Scientist: The target is acyloxyacyl hydrolase from Alphaproteobacteria: MRTLFLTAVLASTASVSAHAQTIVFGAGYADFSEDVSEDQALISLEYQHRPFHQAKRFSAGWGAALSIDEDGDTHIGAGLIGLYSFSDRWFVEGSVMPGYYNAGNDLNDLGGDFQIRSLFGLGYNLNNGNSVSVAITHKSNASTNHENPGVNAFLVRYHLGF

The starting minibinder is: DKDELVREFLEALEDDDGDDYFGFLAMALFFAFAHGSHVDGKELLRLVREVRDAAENGEDDEEIMRAALRLFAFLAKIASQ

All structures and binding effects here are computed, not measured.

Does changing the binder's isoleucine 64 to alanine and leucine 69 to alanine enhance binding?

Colleague: Yes, predicted binding improves greatly, making this design the incumbent. The starting binder has no reliable placement, whereas now helix 4 rests Ala64 on target Phe86, with Ala69 grazing target Leu122. Smaller side chains may let the helix settle closer.

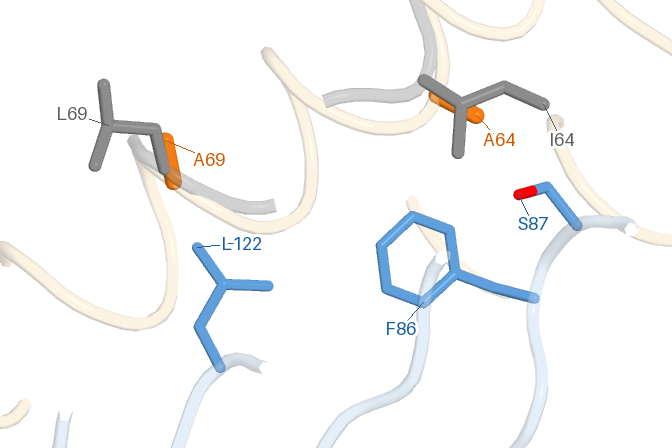
Isoleucine 64 to alanine and leucine 69 to alanine (old gray, new orange), near target Phe86, Ser87 and Leu122 (blue). In every panel, a dashed line is a polar contact in that particular model; some don't hold up in repeat predictions, and the text doesn't count them.

Scientist: I'm worried aspartate 19 to tryptophan and phenylalanine 31 to histidine might wreck binding. Should I be?

Colleague: Yes, binding is predicted to worsen sharply, with no dependable pose. Binder Asp19 has no stable contact to lose, but Phe31 lies against target Ser118, Leu119, Phe120 and Ile136, a mostly greasy patch that probably suits polar histidine poorly.

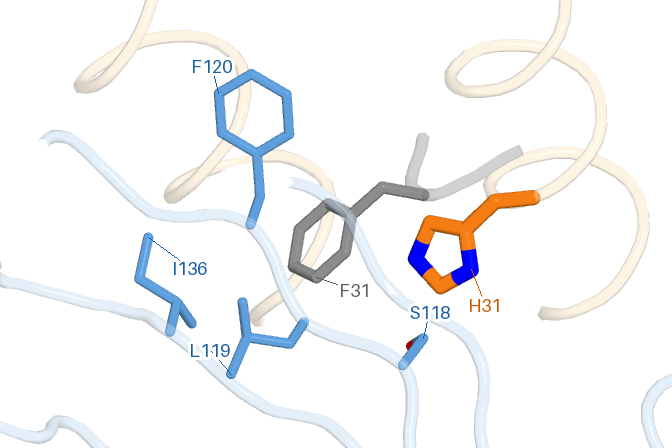
Phenylalanine 31 to histidine, overlaid on the earlier pose beside target Leu119, Phe120 and Ile136.

Scientist: Would phenylalanine 31 to valine, histidine 35 to lysine and glutamate 56 to glutamine make the binder better?

Colleague: Probably not; it looks far worse, and its modelled placement is uncertain. Valine may underfill the space binder Phe31 occupies, and lysine may not reproduce binder His35's hydrogen bond and packing with target His138. Binder Glu56 only brushes target Arg57.

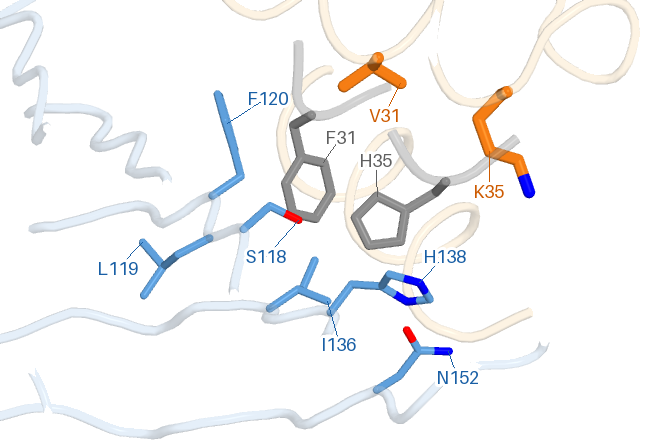
Histidine 35 to lysine and phenylalanine 31 to valine, overlaid on the earlier pose near target Phe120 and His138.

Scientist: Is the design with aspartate 19 to serine and glycine 23 to isoleucine a stronger binder?

Colleague: No, it's predicted to be much weaker. Ser19 meets target Lys56 and Arg57, Ile23 presses on target Phe58, and binder Phe24 reaches target Phe120. However, binder Met27 loses target Val92, so the added bulk may shift helix 2.

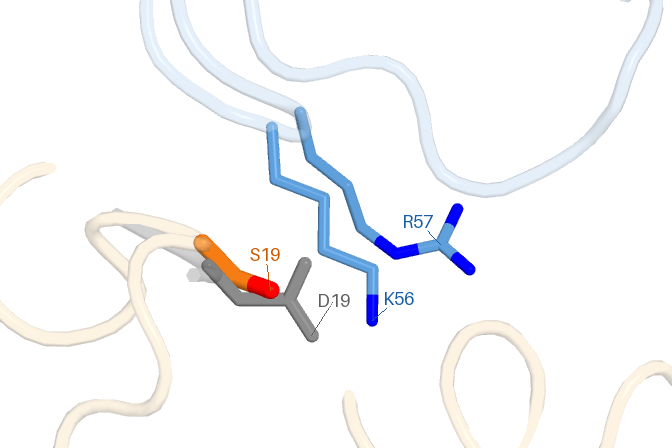
Aspartate 19 to serine, beside target Lys56 and Arg57.

Scientist: Does changing aspartate 20 to alanine and leucine 75 to methionine enhance binding?

Colleague: No, it reduces predicted binding. Binder position 20 trades light contact with target Ala55, Phe58 and Tyr84 for packing on Arg57, while Met75 meets target Phe120 as leucine does. These contacts don't explain the decline.

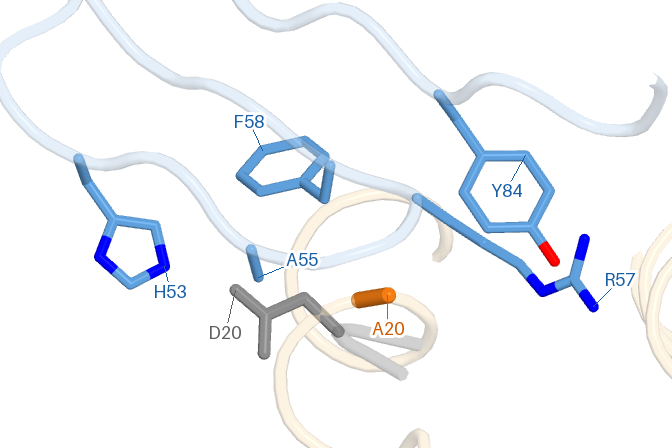
Aspartate 20 to alanine, near target Ala55, Arg57 and Phe58.

Scientist: Should I worry about methionine 27 to lysine with alanine 68 to valine?

Colleague: Yes, expected binding falls steeply, and no clear pose emerges. Binder Met27 lies across target Phe58, Gly82, Val92, Glu93 and Gly94, where burying lysine's charge could be costly. Valine might also crowd target Phe86, which binder Ala68 already touches.

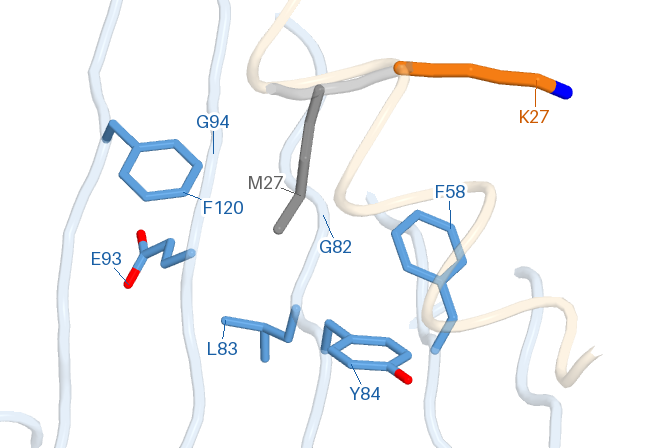
Methionine 27 to lysine, overlaid on the earlier pose by target Phe58, Gly82 and Gly94.

Scientist: Would phenylalanine 30 to asparagine and alanine 34 to serine improve the binder?

Colleague: Probably, yes; it's predicted to bind better and becomes the incumbent. Binder position 30 exchanges packing on target Val96 for glancing contacts with Ser95, Val96 and Ser118. Binder Ser34 skims target His138 and Ser140 as well as Ser118. Binder Phe31 now reaches target Thr137, and binder His35 hydrogen-bonds to target Asn152, so the helix may sit more comfortably.

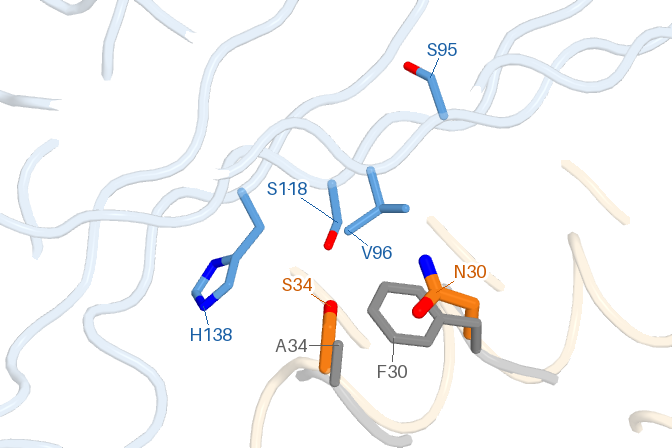
Phenylalanine 30 to asparagine and alanine 34 to serine, near target Val96, Ser118 and His138.

Scientist: Is binding stronger with methionine 27 to alanine and phenylalanine 31 to methionine?

Colleague: No, it's computed to be far weaker, without a trustworthy pose. Both replacements alter broad contacts on helix 2. Alanine probably cannot span target Phe58 and Val92, and methionine lacks the flat ring that lies against target Phe120 and Ile136.

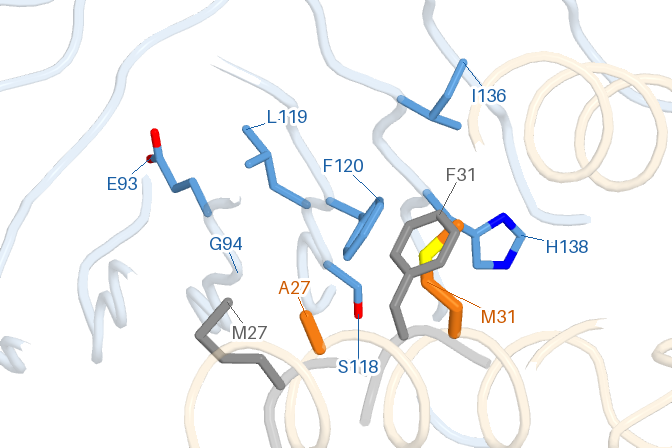
Methionine 27 to alanine and phenylalanine 31 to methionine, near target Gly94, Phe120 and Ile136.

Scientist: Do aspartate 17 to proline, serine 34 to asparagine and methionine 65 to glycine enhance binding?

Colleague: No, modelled binding drops. Binder position 17 has no lasting contact either way. Asn34 gains a hydrogen bond to target Ser118, and contacts form elsewhere, but Gly65 only grazes target Trp90, where methionine packs. That loss, or glycine loosening helix 4, may outweigh the gains.

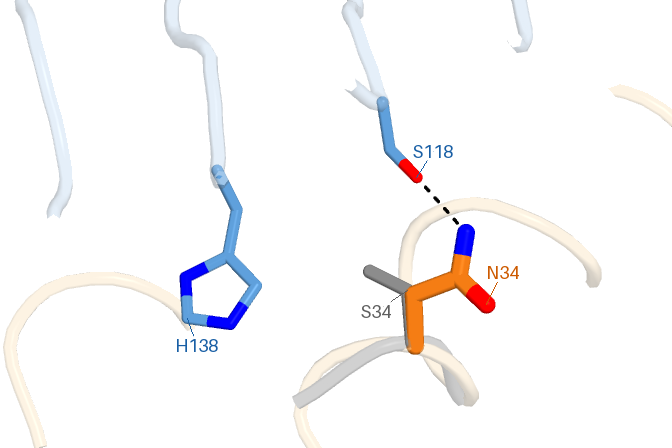
Serine 34 to asparagine, beside target Ser118 and His138.

Scientist: I'm worried about aspartate 19 to glutamate, histidine 35 to phenylalanine and alanine 64 to leucine. Should I be?

Colleague: Yes, binding is predicted to suffer badly. Glu19 keeps the same faint contacts. Phe35 still leans on target His138 but cannot make histidine's hydrogen bonds to it and Asn152. Leu64 meets target Phe86 and Ser87, while binder Ala55 loses its packing on target Arg57. Lost bonds and extra bulk could both matter.

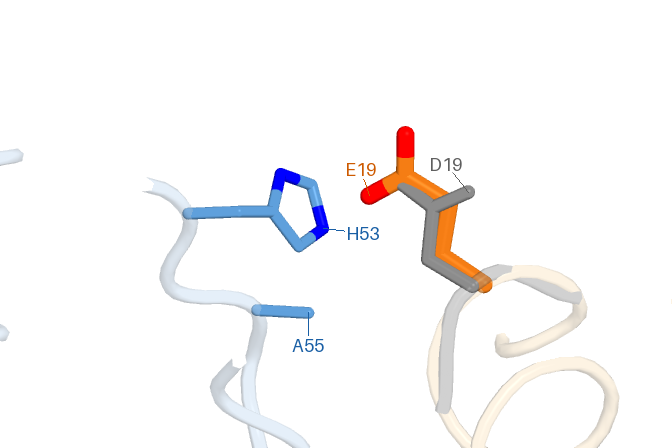
Aspartate 19 to glutamate, near target His53 and Ala55.

Scientist: Would aspartate 61 to leucine and alanine 79 to tyrosine make it better?

Colleague: Probably not; the prediction is much worse. Leu61 forfeits aspartate's hydrogen bond to target Ser87 and most of its contact with Trp90. Tyr79 keeps a backbone bond to target Asn152 and adds packing there and on His138, but binder His35 loses its own bond to Asn152. The new packing seems poor compensation.

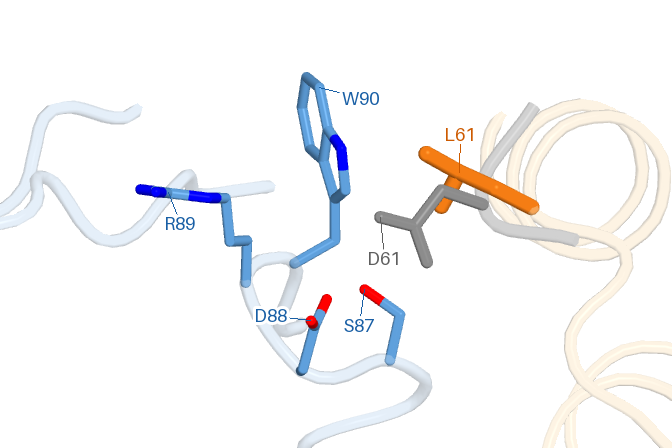
Aspartate 61 to leucine, beside target Ser87 and Trp90.

Scientist: Is the design with glycine 23 to valine, phenylalanine 24 to valine and phenylalanine 72 to methionine stronger?

Colleague: No, it's predicted to be far weaker. Val23 presses on target Phe58, but Val24 loses target Val92, and Met72 loses target Gly121 and Phe154. Binder Asp20 also loses hydrogen bonds to the target backbone. Despite gains elsewhere, the rings probably cover these strands better.

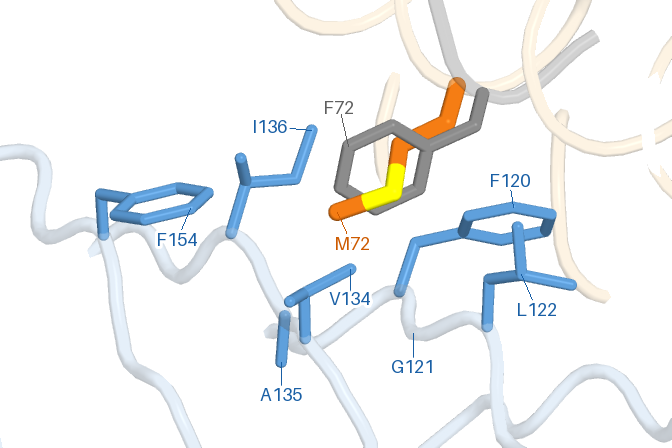
Phenylalanine 72 to methionine, among target Phe120, Gly121, Ile136 and Phe154.

Scientist: Does alanine 55 to phenylalanine, with methionine 65 to glutamine, enhance binding?

Colleague: No, predicted binding falls greatly, leaving the placement unresolved. Binder Ala55, on helix 3, nestles against target Arg57 and Phe86, where a ring may not fit. Glutamine is also a more polar partner for target Trp90 than methionine.

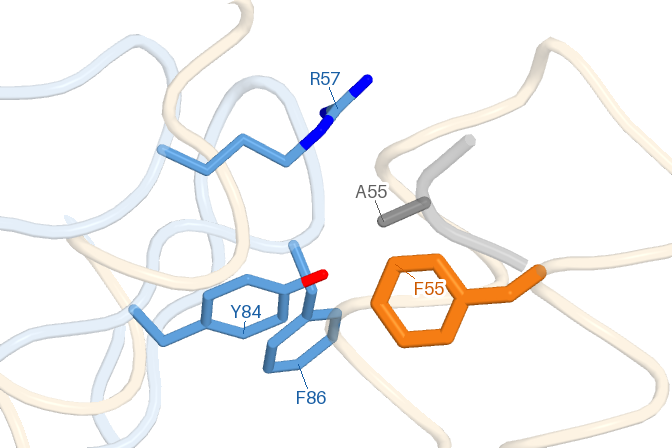
Alanine 55 to phenylalanine, overlaid on the earlier pose near target Arg57 and Phe86.

Scientist: Should I fear aspartate 20 to tryptophan, valine 51 to threonine and aspartate 61 to leucine?

Colleague: Yes, expected binding is much worse, with no convincing pose. Binder Asp20 hydrogen-bonds to the target backbone at Lys56, Arg57 and Phe58, and binder Asp61 to target Ser87; hydrophobic replacements are unlikely to preserve that. Threonine adds a hydroxyl where valine meets target Phe86.

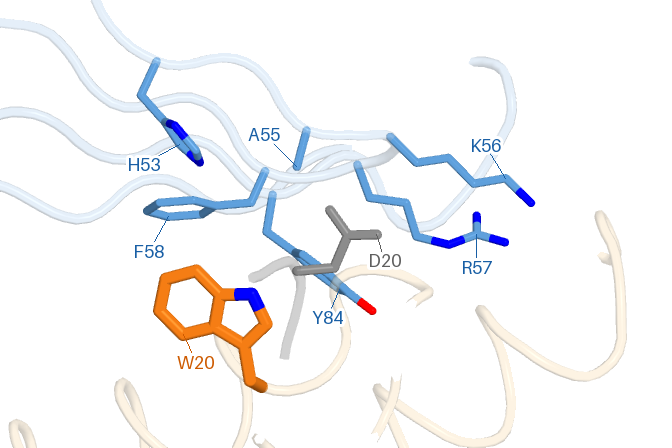
Aspartate 20 to tryptophan, overlaid on the earlier pose by target Lys56, Arg57 and Phe58.

Scientist: Would methionine 27 to glutamine and valine 51 to glutamate help?

Colleague: Probably not; modelled binding looks far worse, and the binder cannot be placed reliably. Binder Met27 covers target Phe58 and Val92, and binder Val51 touches target Phe86. Polar replacements would presumably shed water there for little return.

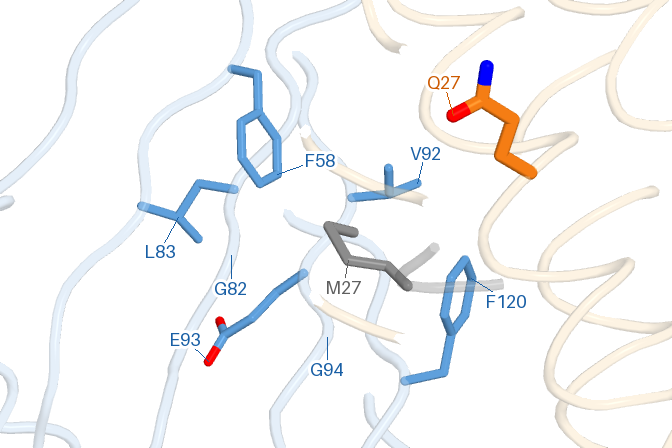
Methionine 27 to glutamine, overlaid on the earlier pose near target Phe58, Gly82 and Val92.

Scientist: Is it stronger with glycine 23 to methionine, asparagine 30 to serine and methionine 65 to leucine?

Colleague: No, it's predicted to be weaker. Leu65 keeps target Trp90 and adds Leu122, while Ser30 merely brushes target Val96. Met23 settles on target Phe58 as binder Asp20 and Met27 lose interactions with it, suggesting competition for space. Binder Phe31 also loses target Thr137.

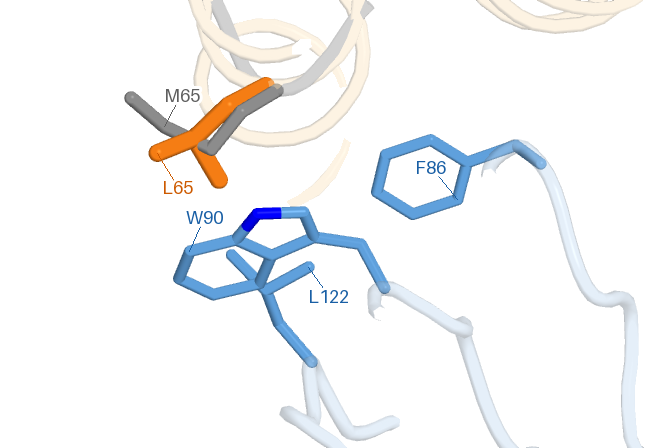
Methionine 65 to leucine, beside target Phe86, Trp90 and Leu122.

Scientist: Do leucine 13 to valine, aspartate 61 to glutamate and alanine 68 to glycine enhance binding?

Colleague: Yes, predicted binding improves, and this becomes the incumbent. Binder position 13 still has no stable contact, and Gly68 eases off target Phe86. The longer Glu61 keeps the bond to target Ser87, adds one to Asp88's backbone despite their like charges, and rests on Arg89 instead of Trp90. Binder Asp20 loses some bonds, but Gly18 gains a backbone bond to target Lys56, and binder Asp19 a salt bridge with target Arg57. No single replacement can be credited.

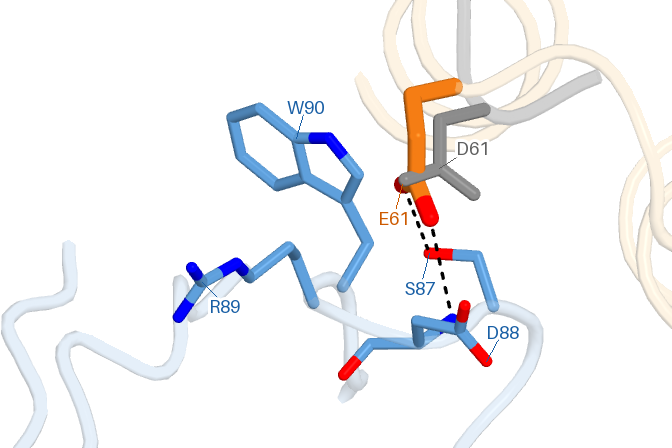
Aspartate 61 to glutamate, beside target Ser87, Asp88, Arg89 and Trp90.

Scientist: Which design is best overall?

Colleague: That one, with a confidently modelled interface and far better predicted binding than the start. It carries Val13, Asn30, Ser34, Glu61, Ala64, Gly68 and Ala69: DKDELVREFLEAVEDDDGDDYFGFLAMALNFAFSHGSHVDGKELLRLVREVRDAAENGEDEEEAMRAGARLFAFLAKIASQ

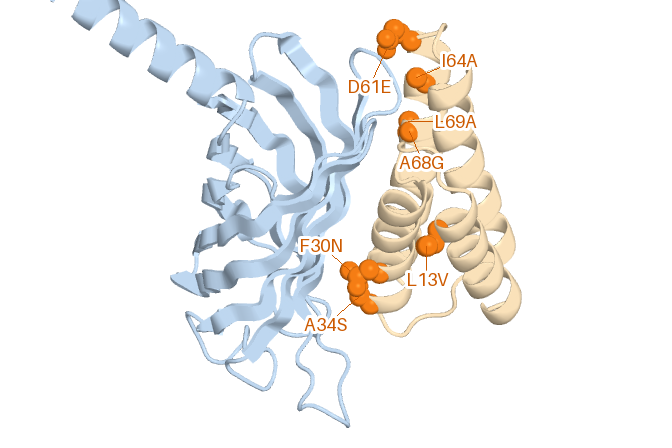
The final complex, with the target pale blue, the binder pale orange and side chains changed from the start as orange spheres.

Scientist: What does this target want from a binder?

Colleague: The predictions favor hydrophobic cover for its strands: binder Met27 reaching across target Gly82, Val92 and Gly94, binder Phe24 on target Tyr84 and Val92, and binder Phe31 and Phe72 around target Phe120 and Ile136. Target Phe86 takes compact nonpolar partners, the binder's Val51, Ala55 and Ala64, while target Trp90 takes binder Met65.

At the edges they favor polar side chains: binder Asp19 and Asp20 beside the target's His53 to Phe58 stretch, binder His35 bonding to target His138, and an acidic residue at binder position 61 for target Ser87. The binder's polar Asn30 and Ser34 are favored as a pair.

They argue against polar or small residues at binder position 27, losing the phenylalanines, adding bulk at 23, 55 or 64, and trading edge hydrogen bonds for greasy contact. Because the replacements come in groups, each preference is an inference, but designs that gain new contacts while disturbing these anchors are repeatedly predicted to bind worse.